The site on this target, an Smr domain-containing protein from a Planctomycetota bacterium, poses a problem of mixed chemistry. Its helices present aromatic and aliphatic side chains right beside glutamates, arginines and glutamines, so a binder has to cover the greasy parts while leaving the polar groups either water or a partner.

The target sequence: MDEQRDPSQAGRKIDLHGLRPEQALRRLFGALQTARVRGWTEVVVITGRGWGNDTGVAVLRGVVEAWLREEQARLVGVKSFSRQSHGGALDVCLRGRGEAERT

The starting binder, a 118-residue nanobody: QVQLVEYGGGSVQAGGYLRLSCVASGSISSIISEGWYRQAPGKERELVASINFLDFPIYADSVKGRFTISRDNAKNTVYLQMNSLKPEDTAVYYCAALLLIGRLKRYWGQGTQVTVSS

Folding the sequences together gives this model.
């Protein structure tokens, strides 16, 4: 039970803040592939908090969320995601090894 | 805007092969992935294969080992080599591109019919 909450796997973070959207998607895809190979079932994707919003941070968060809904993200292992309450990060759930894809 | 034109559809017998191509023009520098979808009569459109801007291919389970996606960046063309075709591969095949222009937007080709007879 505690193995999936082992500190060595807990809180894996993919830091995208400050990146241009294209570069952020490149990093996100590579990091998700790595997470899948390692069998991780949860990662935190950091997009940053926008205080003036409508600038680069809001654009980046929107692009990342839209991509996480794409079929390519599902095929690389994304099950679902949700925004953290402060709005600067997403909790992303991944399929474990051998887990069947859900519709 | 981007325009996508599919080529290479047609009719073949089961066990045969076809190669589809998709030529992209327009705002092609904004494309972050390209792929092939298919829609059979009475079914929803489904992803067949996709290749991203890092040239990593991803395949639907139903076509793994039989279909290969590849890209020729010099010709702005994406290919789908379809081998060991089965009647259940019969569908209209659509090229699609995902563009990043402020936000993500998907563009579609007009589709090409693939018919596999038993």
């Amino acid at each position: 039970m505690d193995e999936q909450r082992d500190p060595s796997q807990a809180g894996r973070k993919i830091d995208l803040h400050g990146l241009r959207p294209e570069q952020a998607l490149r990093r996100l895809f590579g990091a998700l592939q790595t997470a899948r190979v390692r069998g991780w079932t949860e990662v935190v994707v950091i997009t940053g908090r926008g205080w003036g919003n409508d600038t680069g941070v809001a654009v980046l968060r929107g692009v990342v969320e839209a991509w996480l809904r794409e079929e390519q993200a599902r095929l690389v292992g994304v099950k679902s995601f949700s925004r953290q309450s402060h709005g600067g990060a997403l909790d992303v759930c991944l399929r474990g090894r051998g887990e069947a894809e859900r519709t | 805007q981007v325009q996508l034109v599919e080529y290479g559809g047609g009719s073949v017998q089961a066990g045969g092969y076809l190669r589809l191509s998709c030529v992209a023009s327009g705002s092609i520098s904004s494309i972050i992935s390209e792929g092939w979808y298919r829609q059979a009569p009475g079914k929803e459109r489904e992803l067949v294969a996709s290749i991203n801007f890092l040239d990593f291919p991803i395949y639907a389970d139903s076509v793994k080992g039989r279909f290969t996606i590849s890209r020729d960046n010099a010709k702005n063309t994406v290919y789908l080599q379809m081998n060991s075709l089965k009647p259940e591969d019969t569908a209209v095949y659509y090229c699609a591109a995902l563009l990043l222009i402020g936000r993500l937007k998907r563009y579609w080709g007009q589709g090409t019919q693939v018919t596999v007879s038993s």

All structures and binding outcomes here are computed, and none has been measured. Numbering is sequential along each chain, with no antibody scheme applied.

In the starting model, the binder's CDR2 gathers around target Phe29, its CDR3 lies against target Val63, Ala66 and Trp67, and binder Arg106 forms a salt bridge with target Glu70. Each variant makes swaps in the running best, which is initially this nanobody.

Following Phe56Tyr/Leu104Val, predicted binding is greatly reduced. Beforehand, binder Phe56 rests on target Phe29 and Gln33, and binder Leu104 on target Val63, Ala66 and Trp67. The variant cannot be placed reliably on the target, so there are no new contacts to read. The added hydroxyl, the shorter side chain or both could be responsible.

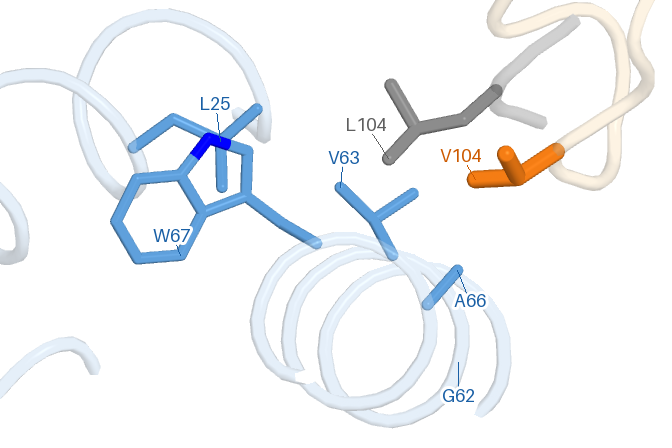
Leu104Val, with the old side chain in gray, the new one in orange, and target residues including Val63, Ala66 and Trp67 in blue. Throughout, dashed lines are the polar contacts of just the one model drawn; the text counts only contacts that most of the models share.

What Phe56Leu/Leu98Met/Arg106Thr does, basically, is cut predicted binding sharply. It removes the ring beside target Phe29 and changes both binder residues that meet target Glu70, including the salt bridge partner. Again the model finds no trustworthy arrangement, and the three effects cannot be separated.

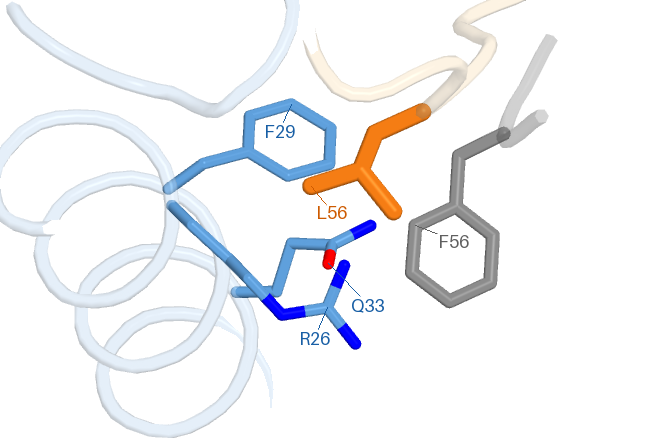
Phe56Leu beside target Arg26, Phe29 and Gln33.

Ser50Leu may render the binder more potent, as its predicted binding improves. The CDR2 serine only grazes target Gln72, whereas leucine is long enough to lie against it, and binder Ser33 gains a hydrogen bond to the same glutamine. Better enclosure of that residue is a plausible reason. This becomes the running best.

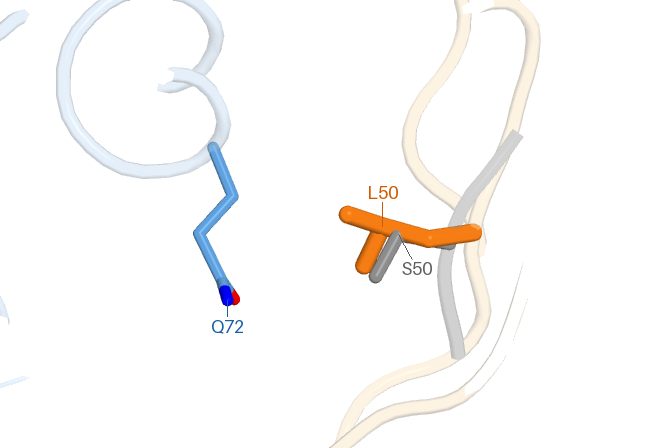
Ser50Leu next to target Gln72.

Predicted affinity for the Ser33Gly/Asn52Gln/Leu98Met variant stays about the same. Glycine in CDR1 gives up the hydrogen bond to target Gln72, the longer binder Gln52 reaches target Trp67 as well as Phe29, and methionine stays on target Glu70. Gains and losses may cancel, and the swaps are not kept.

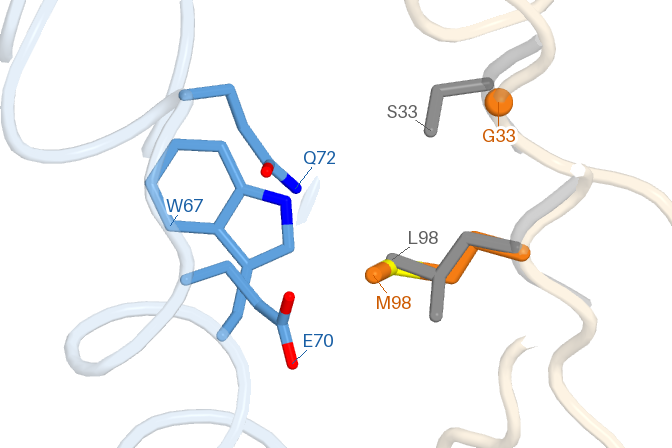
Leu98Met and Ser33Gly with target Trp67, Glu70 and Gln72.

Once Leu50Ser/Leu54Lys is introduced, the modelled interaction strengthens, giving a new running best. Binder position 50 returns to serine and only brushes target Gln72. In CDR2, Leu54 had leaned on target Arg26 and Phe29, while lysine makes no lasting contact. Elsewhere, binder Ile32 and Ile58 pick up target Glu22 and Gln72 respectively, and binder Asp61 gains a backbone hydrogen bond with target Glu101. Lys54 is now the only difference from the start, so it appears useful, perhaps by letting the binder settle differently. Its own contacts don't explain the gain.

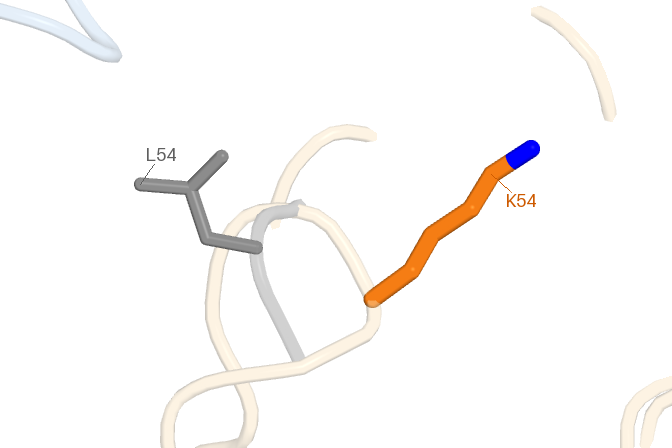
Leu54Lys, with the old binder laid onto the new pose and no target residue near enough to draw.

Following Asn52Phe/Ile58Ala/Arg106Thr, predicted binding is enhanced. Binder Asn52 touches only target Phe29, but phenylalanine spans Phe29, Trp67, Gln72 and Val76, a largely hydrophobic patch that should suit a ring. Nearby in CDR2, Ile58 covers target Phe29, Gln72, Leu75 and Val76, and alanine keeps only Leu75, so the ring seems to take over ground the isoleucine vacates. Threonine loses the salt bridge to target Glu70, which this combination can evidently spare. All three swaps are carried forward.

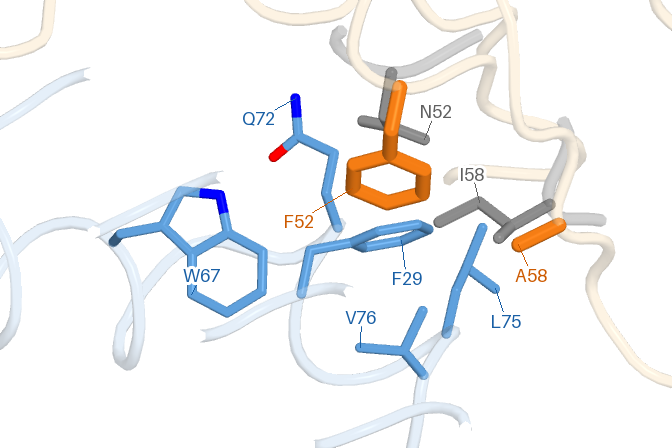
Ile58Ala and Asn52Phe against target Phe29, Trp67, Gln72, Leu75 and Val76.

What Phe52Ile does is leave predicted binding roughly as it was. Isoleucine keeps target Phe29 but loses Trp67, Gln72 and Val76. That suggests the ring's full reach is dispensable when another hydrophobic side chain stands in. The running best keeps phenylalanine.

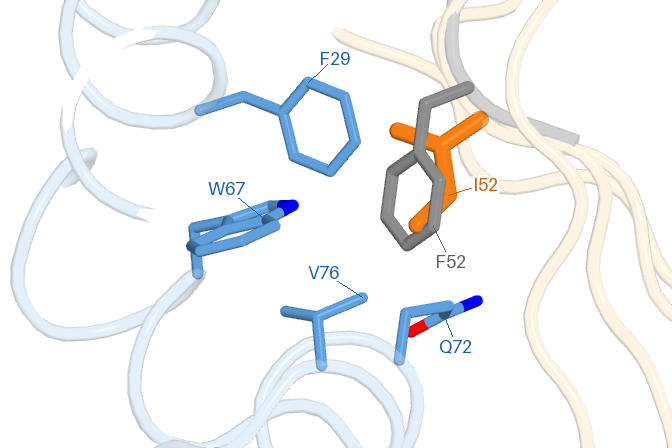
Phe52Ile facing target Phe29, Trp67, Gln72 and Val76.

Ile32Trp is predicted to make the binder far less potent than the running best. The CDR1 isoleucine skims target Leu25 and Trp67, while tryptophan presses on both, and binder Leu47 gains a backbone hydrogen bond with target Glu71. These added contacts don't explain the loss, though the bulky indole may be hard to accommodate.

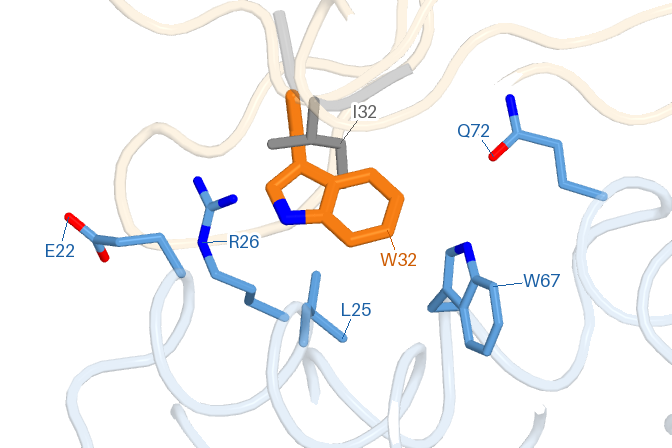
Ile32Trp among target Glu22, Leu25, Arg26, Trp67 and Gln72.

Predicted affinity for the Ile32Leu/Phe52Met/Leu98Phe variant goes down steeply. Binder Leu32 meets target Glu22, methionine retains only target Phe29 and Trp67 from the ring's patch, and the new CDR3 phenylalanine sits on target Gln72 where leucine sat on Glu70. A ring may fit poorly at binder position 98, but no swap is isolated here.

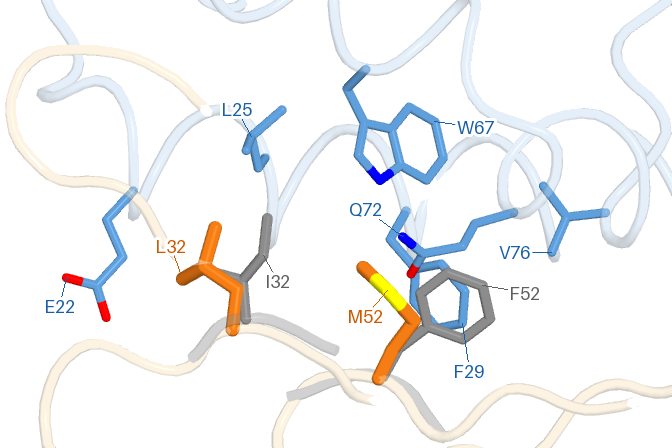
Phe52Met and Ile32Leu with target residues including Glu22, Phe29 and Trp67.

Once Phe52Leu/Phe56Ile/Leu98Tyr is introduced, the computed interaction weakens greatly. Binder Leu52 holds only target Phe29, and binder Ile56 hardly reaches that residue. Tyrosine adds a hydrogen bond to target Glu70 and a contact with Gln72, without rescuing the variant. Removing two rings from around target Phe29 is one possible cause, and bulk at binder position 98 is another.

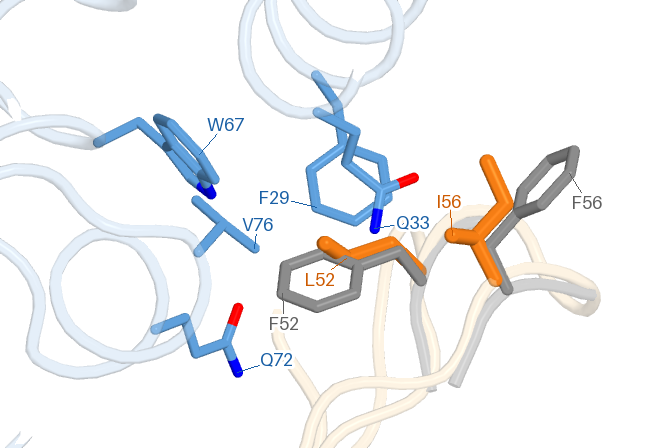
Phe52Leu and Phe56Ile near target Phe29, Gln33 and Trp67.

Following Ile32Thr/Leu98Met/Leu104Tyr, predicted binding is reduced. Threonine loses the isoleucine's light touch on the target, methionine adds target Gln72, and the CDR3 tyrosine extends beyond target Ala66 and Trp67 to Leu25 and Glu70. The footprint grows, so the contacts offer no clear reason for the decline.

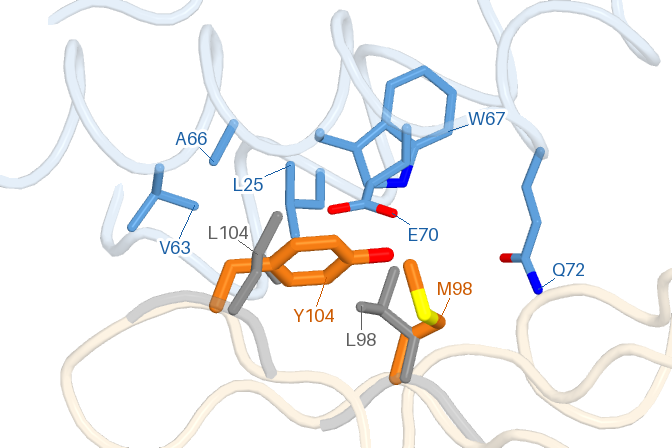
Leu104Tyr and Leu98Met with target residues including Leu25, Ala66, Trp67, Glu70 and Gln72.

What Phe52Asn does, basically, is reduce predicted binding by a large margin. Restoring the original amide leaves only the contact with target Phe29, and shows that the ring matters in this background. Isoleucine makes that same contact at no clear cost, so the likely distinction is hydrophobicity: an amide pays to shed its water and gets little back from a greasy patch.

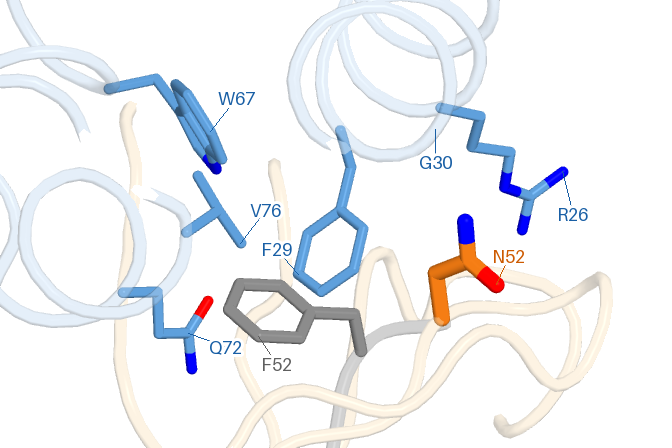
Phe52Asn amid target residues including Phe29, Trp67, Gln72 and Val76.

Ala58Asn is expected to leave the binder less potent than the running best. Asparagine keeps target Leu75, adds Phe29 and hydrogen bonds to Gln33. Meanwhile binder Phe52 loses target Val76, and binder Phe53 loses target Phe29. The new polar contact seems to come at the expense of the neighbouring rings.

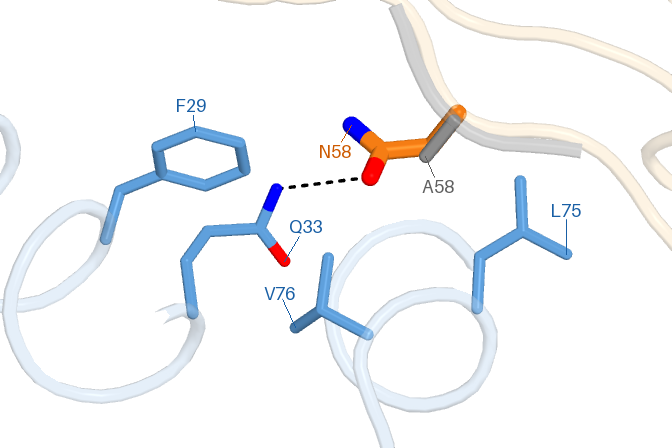
Ala58Asn beside target Phe29, Gln33, Leu75 and Val76.

Predicted affinity for the Gly102Asn variant stays about the same. Either residue at this CDR3 position makes only glancing contact with target Val59 and Val63, so there is probably little to gain or lose. The glycine remains.

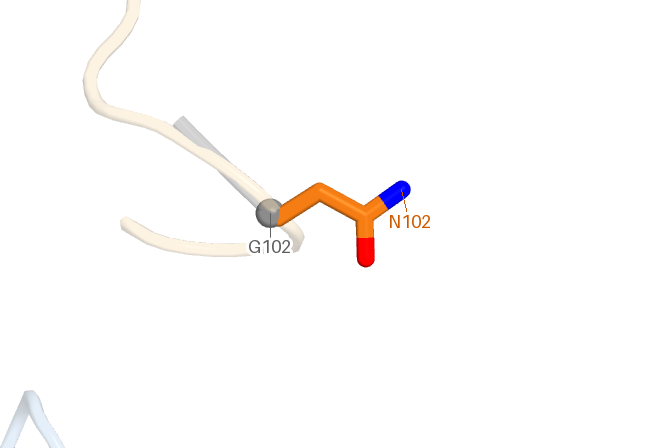
Gly102Asn, with no target residue close enough to draw.

Once Ser29Asp/Phe52Leu/Phe56Tyr is introduced, the modelled interaction weakens. Binder position 29, in CDR1, has no stable target contact before or after. Leucine keeps target Phe29 and Trp67 but drops Gln72 and Val76, and tyrosine stays on target Phe29. Since Phe52Ile tolerates a similar loss of contacts, leucine's shape, the hydroxyl or the new charge could each be involved.

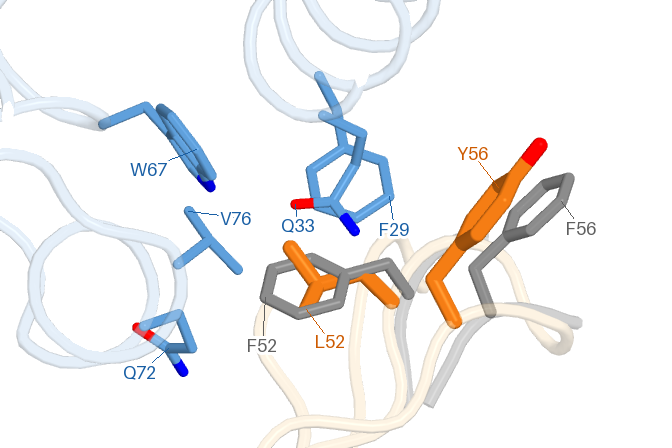
Phe52Leu and Phe56Tyr with target Phe29, Gln33, Trp67, Gln72 and Val76.

Following Phe52Tyr/Ala58Tyr, predicted binding is essentially unaltered. Binder Tyr52 loses target Trp67 but hydrogen bonds to the backbone of target Gln72, which may offset the cost of its added polarity. Binder Tyr58 spreads from target Leu75 onto Phe29, Arg36 and Val76. The pair is tolerated but not kept.

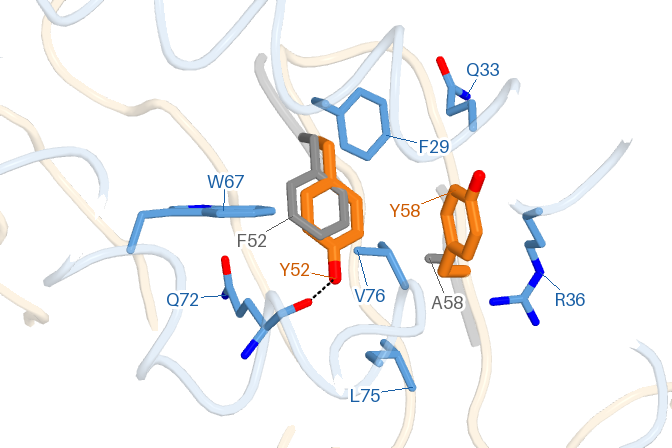
Phe52Tyr and Ala58Tyr with target residues including Phe29, Arg36, Gln72, Leu75 and Val76.

Phe53Gln/Leu98Lys/Leu104Tyr renders the binder far less potent in the prediction. In CDR2, Phe53 covers target Leu25, Arg26 and Phe29, whereas glutamine stays against Arg26 and hydrogen bonds to it and to the backbone of target Glu22. Binder Lys98 and Asp55 form salt bridges with target Glu70 and Arg26 respectively, and tyrosine adds target Leu25. Binder Phe52 also shifts toward target Leu25, away from Gln72 and Val76. The new polar links, which compete with water, probably cannot repay the disrupted hydrophobic packing.

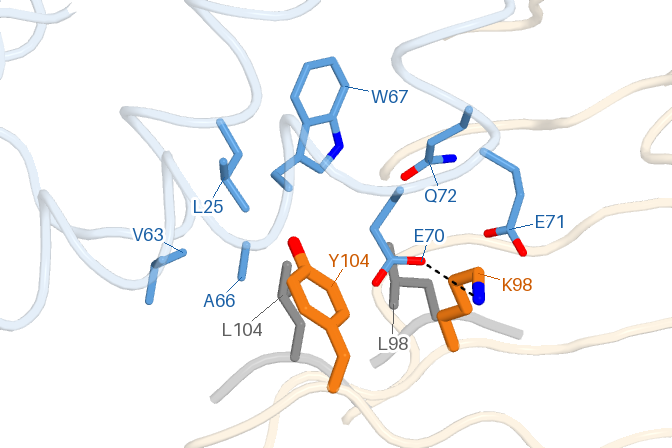
Leu104Tyr and Leu98Lys with target residues including Leu25, Ala66, Trp67 and Glu70.

The best design overall is therefore the starting nanobody with Asn52Phe/Leu54Lys/Ile58Ala/Arg106Thr. Its predicted binding is far better than that of the start, and its interface is modelled with confidence.

Its sequence: QVQLVEYGGGSVQAGGYLRLSCVASGSISSIISEGWYRQAPGKERELVASIFFKDFPAYADSVKGRFTISRDNAKNTVYLQMNSLKPEDTAVYYCAALLLIGRLKTYWGQGTQVTVSS

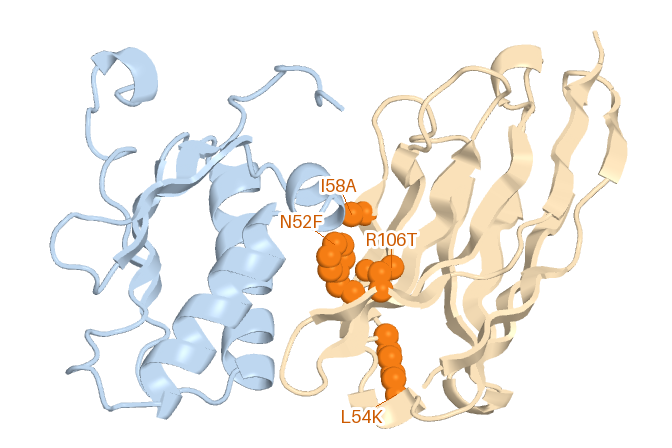
The final complex, with the target in pale blue, the binder in pale orange and the side chains that differ from the start as orange spheres.

What the predictions favor is a hydrophobic CDR2 cluster around target Phe29. The clearest requirement is at binder position 52, where phenylalanine and isoleucine do about equally well and asparagine does far worse. Binder Phe53 and Phe56 complete the cluster, and every variant replacing either loses ground, though always alongside other swaps. In the same loop, alanine beats asparagine at 58, and lysine appears preferable to leucine at 54 despite making no steady contact.

Around that cluster, the favored design uses leucines: framework Leu47 on target Glu71, Gln72 and Leu75, binder Leu98 on target Glu70, binder Leu100 on target Pro21, Glu22 and Val63, and binder Leu104 on target Ala66 and Trp67. Binder positions 47 and 100 are untested, as is framework Lys64, which sits near the like charge of target Arg36.

The predictions argue against tryptophan at binder position 32 and, less directly, against rings at 98 and 104. They also give little reason to chase hydrogen bonds or salt bridges if doing so disturbs the packing around target Phe29.